Designing a minibinder against a stress responsive alpha-beta barrel

The target is a stress responsive alpha-beta barrel protein from Alteromonas.

Target sequence: MTDIKRRQFVTSAGALASFAVLPASASSPSSLPSASAKSSSMKNSMLPPILHMVYFWLNNPGSNEDRAKLIAGLESLKAIPQIHSLHIGVPANTLKRDVIDNSFDVSELMFFESIEAQNEYQSHPIHKQFVEQCSDLWRKVIVRDSVSV

Starting binder: QSEEEEIEEEAEVEAGRLAELFYGVALASGKVTEEEAEKKYEELFELFREGFKERFRRERAKERKAKQAQ

This is the structural model for those sequences.
């Protein structure tokens, strides 16, 4: 809690003084106006054609602090309006199977309405800021881009 | 309260949360002065706020189209 920095926030809400390490729920998904009907109508029309899948391996996978920093960086990407939807994850504790690669530390999955939207995302100042702040956290990143059929 | 005022208020909340996280991490790293971290906070807050405003405007426009298609 850094009280001298509050003058920059322009908000008077005391909640900003709660500097707690809360996993920030994604504000965009939780603020969607059709939350009550989201699951069924969205399945019929919500899968935009471009899927961007990213897996990160940390330099220090034992560091919860480094993992949290990377996750916070990925959360900041939600401010990029060209992203249709974003899922941030860690390896799931599903049944062990040889085909499951749980070696990554953090995952990112994004949908885009078009290749142009993905290009705008890649060059967006917020994306550049994410890379600047976070790229020294990982030793390896794998990206898979696919288009729906 | 107007739609734009709601969007700005919501964007300020989200931008403040994210910028404060990066400010705290920057100070804890020991790699920047307090002045550098404060400048970065200000830059990130404005960047995040503008991004969230645009995202929320797009979401509101989608709502209007969905209502009209009813």
């Amino acid at each position: 809690m850094t009280d001298i920095k509050r003058r920059q926030f322009v908000t008077s809400a005391g909640a900003l003084a709660s500097f707690a390490v809360l996993p920030a729920s994604a504000s965009s998904p939780s603020s969607l106006p059709s939350a009550s009907a989201k699951s069924s109508s969205m399945k019929n029309s919500m899968l935009p054609p471009i899927l961007h899948m990213v897996y990160f391996w940390l330099n220090n996978p034992g560091s919860n602090e480094d993992r949290a920093k990377l996750i916070a960086g990925l959360e900041s990407l939600k401010a990029i309006p060209q992203i249709h939807s974003l899922h941030i994850g860690v390896p799931a504790n599903t049944l062990k199977r040889d085909v499951i690669d749980n070696s990554f530390d953090v995952s990112e999955l994004m949908f885009f309405e078009s290749i142009e939207a993905q290009n705008e995302y890649q060059s967006h100042p917020i994306h550049k800021q994410f890379v600047e702040q976070c790229s020294d956290l990982w030793r390896k990143v794998i990206v898979r881009d696919s288009v729906s059929v | 309260q107007s739609e734009e005022e709601e969007i700005e208020e919501e964007a300020e909340v989200e931008a403040g949360r994210l910028a404060e996280l990066f400010y705290g991490v920057a100070l804890a790293s020991g790699k920047v002065t307090e002045e550098e971290a404060e400048k970065k906070y200000e830059e990130l807050f404005e960047l995040f706020r503008e991004g969230f405003k645009e995202r929320f405007r797009r979401e509101r426009a989608k709502e209007r189209k969905a209502k009209q298609a009813q």

All structures and binding outcomes described here come from computation rather than experiment.

1. The first round applies E14D/G51P to the starting design. Glu14, in the binder's first helix, makes no lasting contact, while Gly51, in its second, grazes the target's Ala79 and Pro81. Predicted binding is greatly diminished, and the starting design remains the current lead. The mutant cannot be placed on the target with confidence. Proline lacks the amide hydrogen needed for helical hydrogen bonding, so a distorted second helix is a plausible cause.

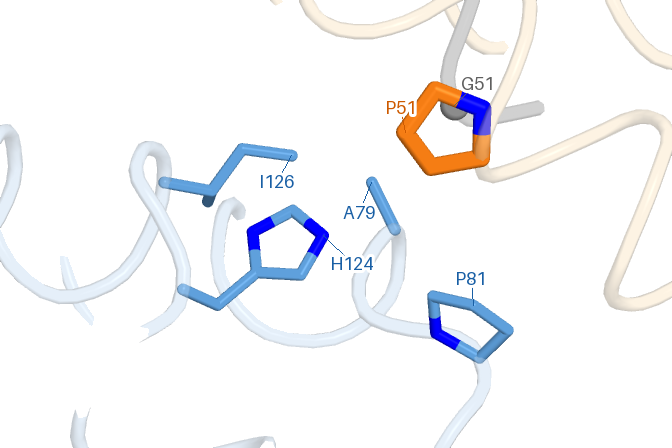
G51P beside the target's Ala79, Pro81, His124 and Ile126, with the old side chain gray, the new one orange and target residues blue. These views use one predicted model apiece and draw its polar contacts as dashes; a bond that most other predictions lack is treated as absent in the text.

2. In F22S/R55K, first-helix Phe22 starts against the target's Ala72, Gly73, Ser76 and Gln133, and second-helix Arg55 touches Pro81 while hydrogen-bonding to the backbone of Lys78, Ile80 and Ile83. If the binder takes on this pair, its engagement will likely be enhanced, and both mutations are carried forward. Ser22 makes no stable contact, and Lys55 keeps only target Lys78 and Pro81. The binder resettles, adding a contact from its Leu21 to target Glu75. Relief from a bulky ring may help, but the contacts alone do not explain the gain.

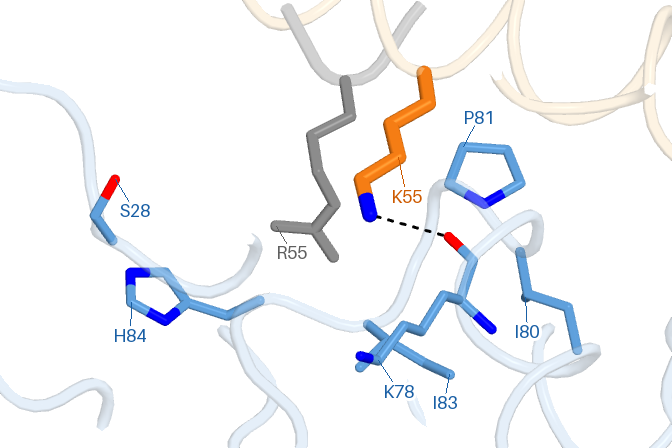
R55K with the target's Lys78, Ile80, Pro81 and Ile83.

3. E20F/R58K alters Glu20, which brushes target Ser12 from the first helix, and Arg58, which rests on target Pro81 from the second. The prediction is a regression from the current lead. In a shifted complex, Phe20 only skims target Phe9, and Lys58 only skims Pro81 and Gln82. The new ring seems to find little to bury against, while lysine may cover proline less well than arginine's flat guanidinium group.

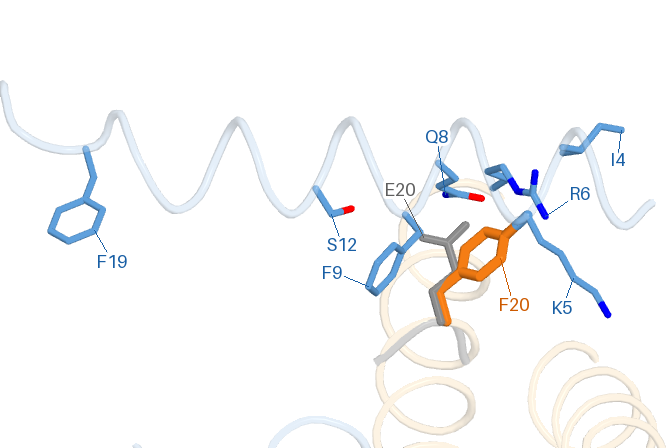
E20F near the target's Arg6, Phe9 and Ser12.

4. F48Y/G51A changes two second-helix neighbors: Phe48, seated against the target's Ser76, Ala79 and Ile126, and Gly51, just within reach of Ala79 and Pro81. Predicted binding is preserved, and the lead stands. As the binder adjusts, Tyr48 keeps target Ser76 and Ile126, while Ala51 takes over the contact with Ala79. These modest additions, a hydroxyl and a methyl, may offset each other.

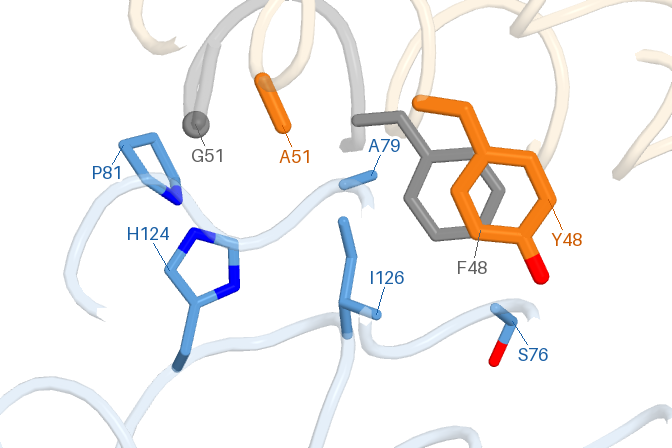
F48Y/G51A among the target's Ser76, Ala79, Pro81 and Ile126.

5. E38D/L47I also falls in the second helix, where Glu38 has no regular partner and Leu47 lies across target Pro125 and Ile126. Engagement is expected to be severely impaired, so the pair is dropped. Asp38 stays unengaged, Ile47 reaches only target Ile126, and the displaced binder loses its Arg58 contact with Pro81. Isoleucine branches closer to the backbone than leucine does, which probably suits this nonpolar patch less well.

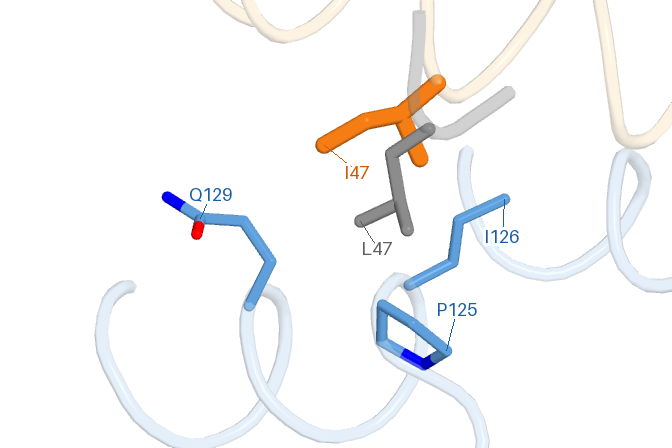
L47I facing the target's Pro125, Ile126 and Gln129.

6. E38H/K55S replaces the same unengaged Glu38, along with Lys55, which bonds to the target's Lys78 backbone and leans on Pro81. The computed result is a large step back from the current lead. His38 finds no partner. Ser55 bonds to the backbone of target Lys78 and Ala79 but gives up Pro81. The binder also moves, its Leu21 leaving Ala72 and Glu75 and its Phe48 leaving Ala79. So short a side chain may form its hydrogen bonds only at the cost of packing elsewhere.

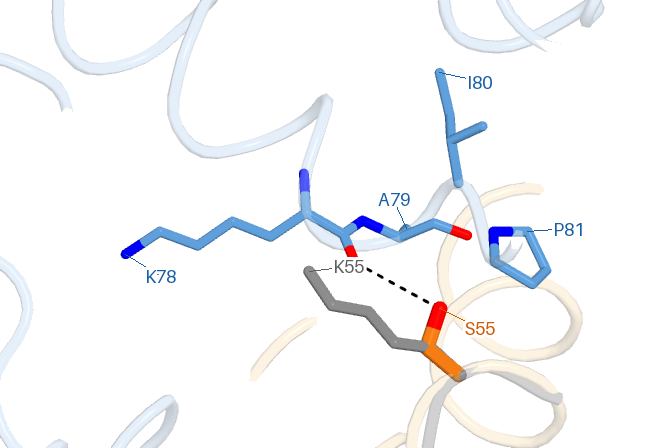
K55S with the target's Lys78, Ala79 and Pro81, the old binder overlaid on the new pose.

7. S22M/A28S acts on the first helix, where Ser22 holds no lasting contact and Ala28 lightly meets target Glu65. Predicted binding is greatly enhanced, and this mutant becomes the current lead. Met22 lies against the target's Ala72, Gly73 and Ser76, and Ser28 makes a backbone-mediated hydrogen bond with Lys69, although the repositioned binder loses a salt bridge from its Arg17 to target Glu75. Flexible methionine plausibly molds to the shallow surface these small residues form, but its share of the gain cannot be separated from serine's.

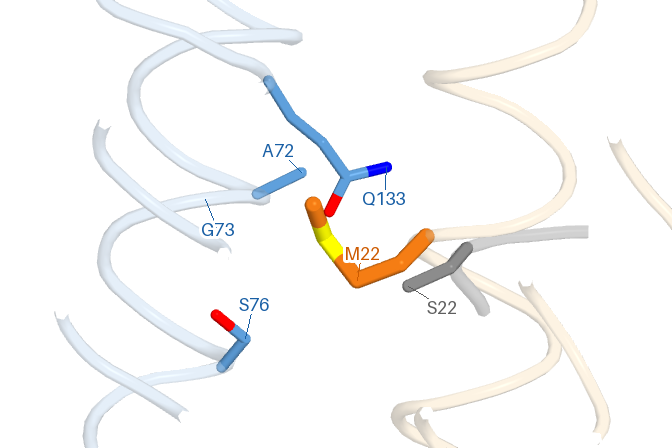
S22M against the target's Ala72, Gly73, Ser76 and Gln133.

8. L21Y/S29E concerns first-helix Leu21, in contact with target Ala72, and Ser29, which grazes target Lys69. With these mutations, engagement will likely be much weaker, and neither is kept. Tyr21 spans target Ala72 and Glu75, and Glu29 forms a salt bridge with Lys69. However, the binder's Met22 leaves Gly73 and Ser76, and its loop residue Lys31 loses a salt bridge to Asp136. The larger side chains appear to buy local contacts by pushing the helix out of place.

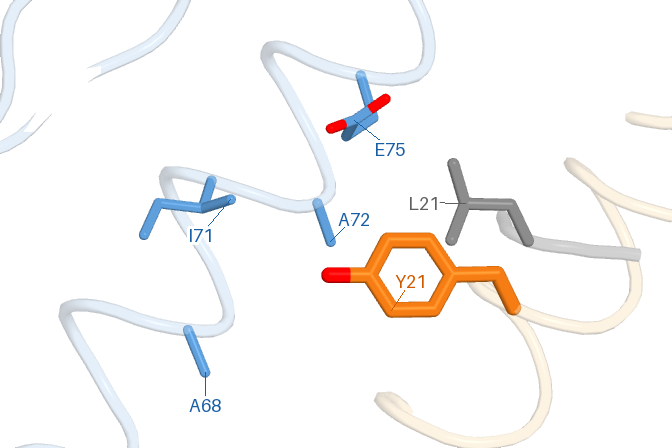
L21Y beside the target's Ala68, Ile71, Ala72 and Glu75.

9. E38D/F45I changes two second-helix residues with no consistent hold on the target. The prediction is essentially no change, and the lead is retained. Asp38 brushes target Thr2, Ile45 stays clear, and the binder's Glu34 gains a salt bridge to target Arg7, to no evident benefit. The tolerance of E38D here points to L47I as the likelier culprit in round 5, though the lead has since changed.

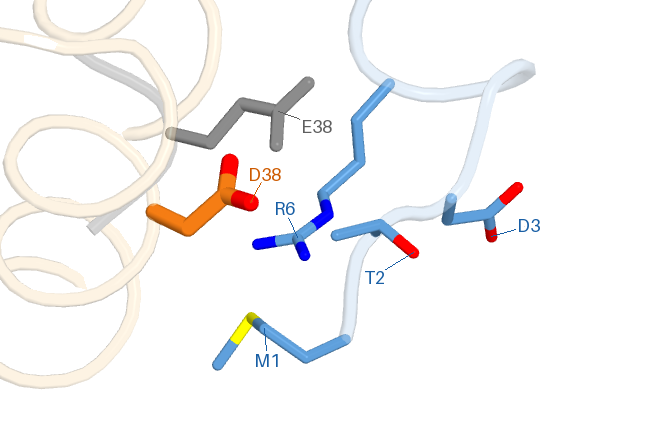
E38D near the target's Met1, Thr2, Asp3 and Arg6.

10. M22L/S28D revisits Met22, which covers the target's Ala72, Gly73 and Ser76, and Ser28, hydrogen-bonded to Lys69. Predicted binding is sharply diminished, and both mutations are discarded. In the altered complex, Leu22 retains only target Ala72, and Asp28 trades the hydrogen bond for a faint contact with Glu65. Branched leucine may lack methionine's reach, and aspartate may be repelled by the nearby glutamate.

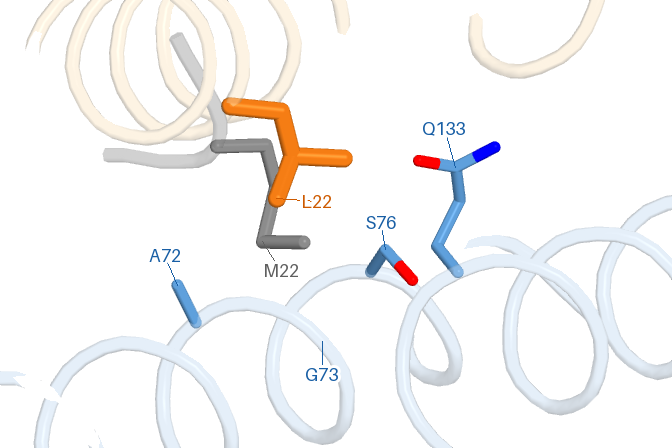
M22L with the target's Ala72, Gly73, Ser76 and Gln133.

11. L47A/E54D shortens two second-helix side chains: Leu47, on target Pro125 and Ile126, and Glu54, on target Pro81. Engagement is expected to be impaired, so the lead holds. The binder shifts, with Asp54 still at Pro81 but Ala47 touching only Ile126. Losing Pro125 again is a likely cost. Since the round containing isoleucine suffered more, shape probably matters at position 47 as well as size.

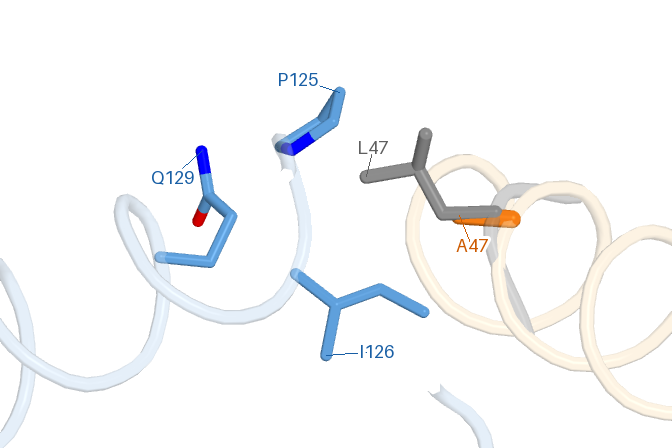
L47A opposite the target's Pro125, Ile126 and Gln129.

12. V13F/R17F places aromatic rings at two first-helix positions that have no stable contact in the current lead. The computed outcome is level with the lead, and the pair is not adopted. Although the binder moves, neither phenylalanine engages the target. Hydrophobic bulk presumably offers little without a surface to meet it.

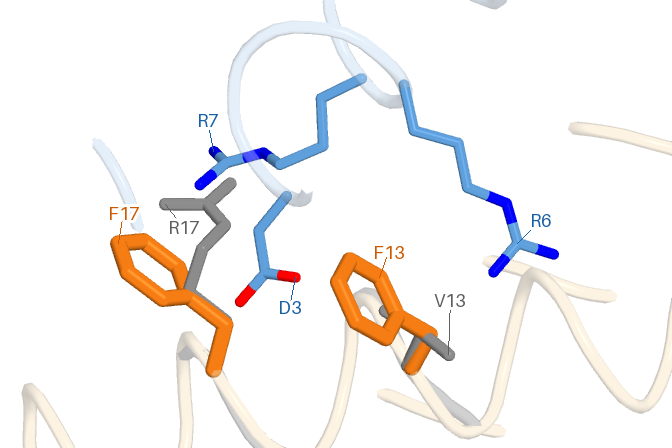
V13F/R17F with the target's Asp3, Arg6 and Arg7, the old binder overlaid on the new pose.

13. Y23E/K55R changes the unengaged first-helix Tyr23 and reverts Lys55, which holds the target's Lys78 backbone and Pro81. Predicted binding is preserved, leaving the lead in place. Glu23 finds no partner, while Arg55 restores the backbone bonds to target Ile80 and Ile83, and the resettled binder's Met22 gains packing and a backbone hydrogen bond with Gln133. These additions bring no net advantage. Either long, basic residue seems to serve at position 55, which hints that F22S mattered more in round 2.

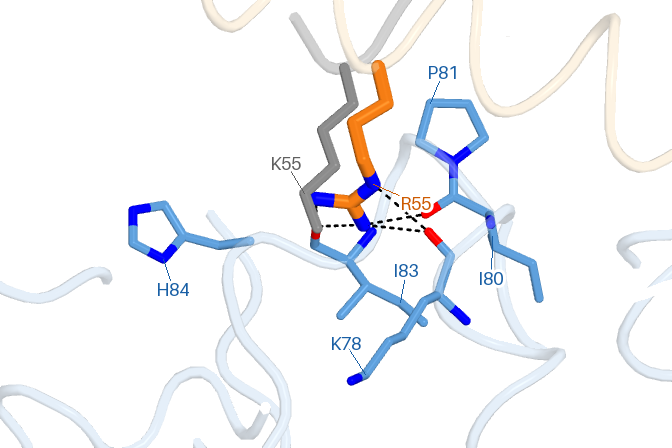
K55R with the target's Lys78, Ile80, Pro81 and Ile83.

14. E42Q/G51D pairs second-helix Glu42, which lacks a regular partner, with Gly51, close to target Ala79 and Pro81. If the binder takes on these mutations, its engagement will likely be severely impaired, and they are set aside. Gln42 stays free, while Asp51 presses against target Ala79, Pro81 and Ile126 and hydrogen-bonds to His124. The binder is displaced, its Arg17 regaining the Glu75 salt bridge and its Met22 losing Ala72. Burying a carboxylate in a tight, largely nonpolar space probably costs more than the new bonds return.

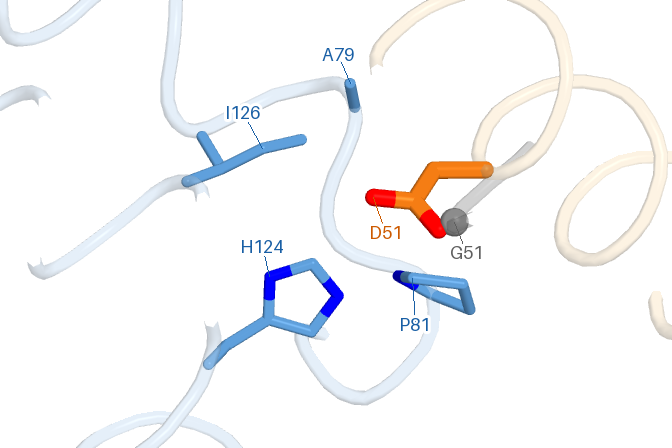
G51D among the target's Ala79, Pro81, His124 and Ile126.

15. L44I/L47G alters leucines one turn apart in the second helix, Leu44 against target Gln129 and Leu47 against Pro125 and Ile126. The prediction is a large regression, and the lead is unchanged. Ile44 and Gly47 keep only glancing contacts with Gln129 and Ile126, respectively, and the shifted binder's Lys40 loses its hydrogen bond to Gln129. The grip on this target helix apparently loosens, and glycine may also destabilize the binder's own helix.

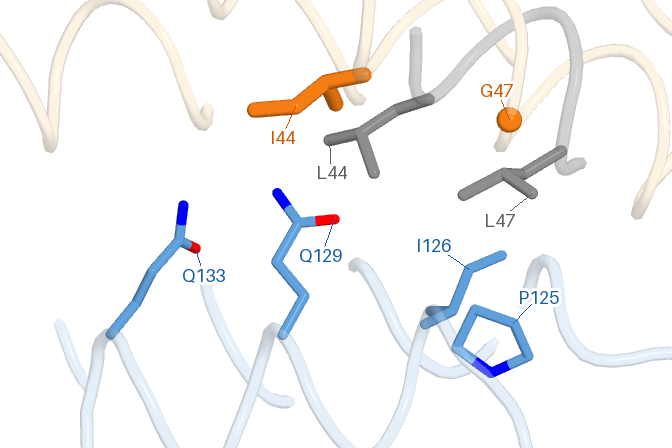
L44I/L47G facing the target's Pro125, Ile126, Gln129 and Gln133.

16. G16A/A61K changes one residue in each binder helix, neither in sustained contact with the target. Predicted binding is about the same, and the lead stays. Both replacements remain unengaged despite some movement of the binder. Alanine generally favors helices more than glycine does, but no benefit shows at this interface.

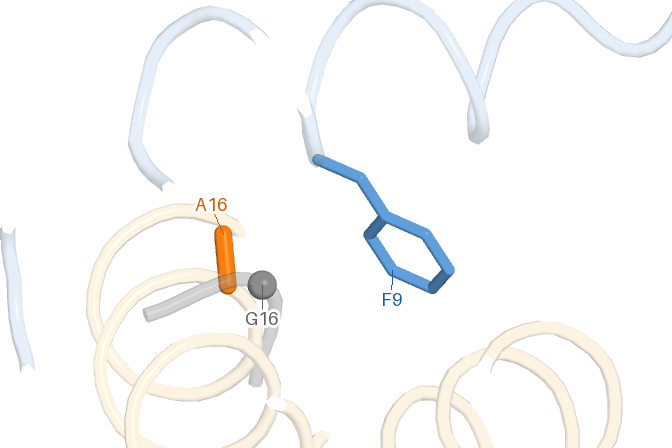
G16A near the target's Phe9.

17. E42H/E54W replaces two second-helix glutamates, the unpartnered Glu42 and Glu54, which adjoins target Pro81. Engagement is expected to weaken, so the pair is rejected. His42 stays clear and Trp54 still meets Pro81, but the binder's Arg58 loses that proline, its Lys62 loses a salt bridge to Glu113, and its Met22 leaves Ala72. The large indole may crowd this end of the interface and move the whole binder.

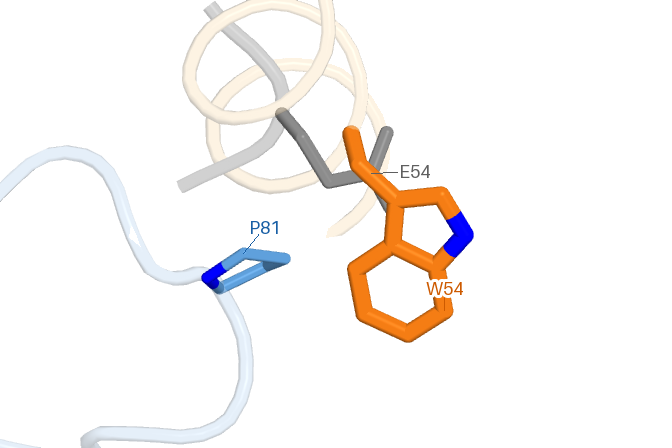
E54W beside the target's Pro81.

18. A26T/E38P involves first-helix Ala26, which skims target Gln133, and the unengaged second-helix Glu38. The computed result matches the current lead, which is kept. Thr26 sits more fully against target Gln133, and the binder's Met22 shifts to gain Gln133 while losing Ala72, perhaps an even exchange. Pro38 makes no contact. Proline may be tolerated here because, unlike position 51, the site lies outside the main binding surface.

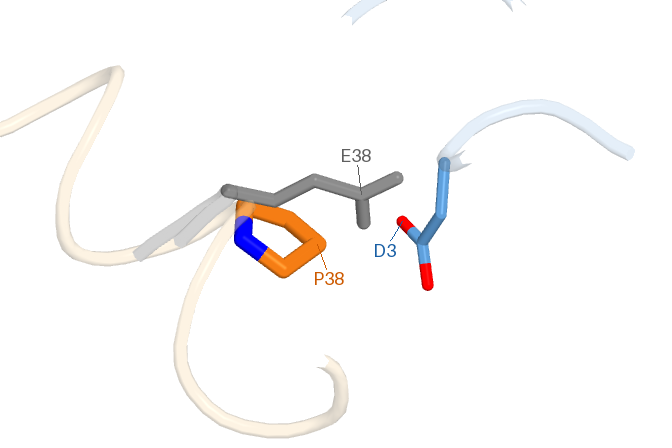
E38P near the target's Asp3, the old binder overlaid on the new pose.

The best design overall is the round 7 lead, which differs from the start by F22M/A28S/R55K. Its predicted binding is far better than the starting design's, and its interface is modelled with confidence.

Final binder: QSEEEEIEEEAEVEAGRLAELMYGVALSSGKVTEEEAEKKYEELFELFREGFKEKFRRERAKERKAKQAQ

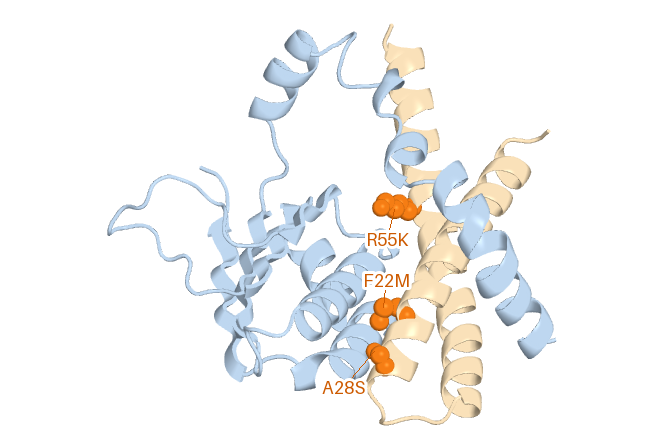
The final complex, with the target pale blue, the binder pale orange and the side chains that differ from the start as orange spheres.

The predictions favor a binder whose first helix lays nonpolar side chains, Leu18, Leu21, Met22 and Val25, along the target helix from Lys69 to Ser76. The best combination has flexible methionine at position 22 and small, uncharged serine at 28. Just beyond, the binder's Lys31 pairs with target Asp136.

On the second helix, they favor Leu44 and Lys40 at target Gln129, Leu47 across Pro125 and Ile126, and aromatic rings at 48 and 52 around Ala79. Position 51 is best kept to glycine or alanine. The target's Pro81 loop is served by the binder's Glu54, a lysine or arginine at 55, and Arg58, with Lys62 reaching target Glu113.

With the caution that mutations were always tried in pairs, the predictions argue against proline or aspartate at binder position 51, shorter or beta-branched residues at 47, serine at 55, the Leu22/Asp28 combination, and added bulk at 21, 29 or 54. Changes away from the interface offer no computed gain, and new contacts are not favored when they unseat existing ones.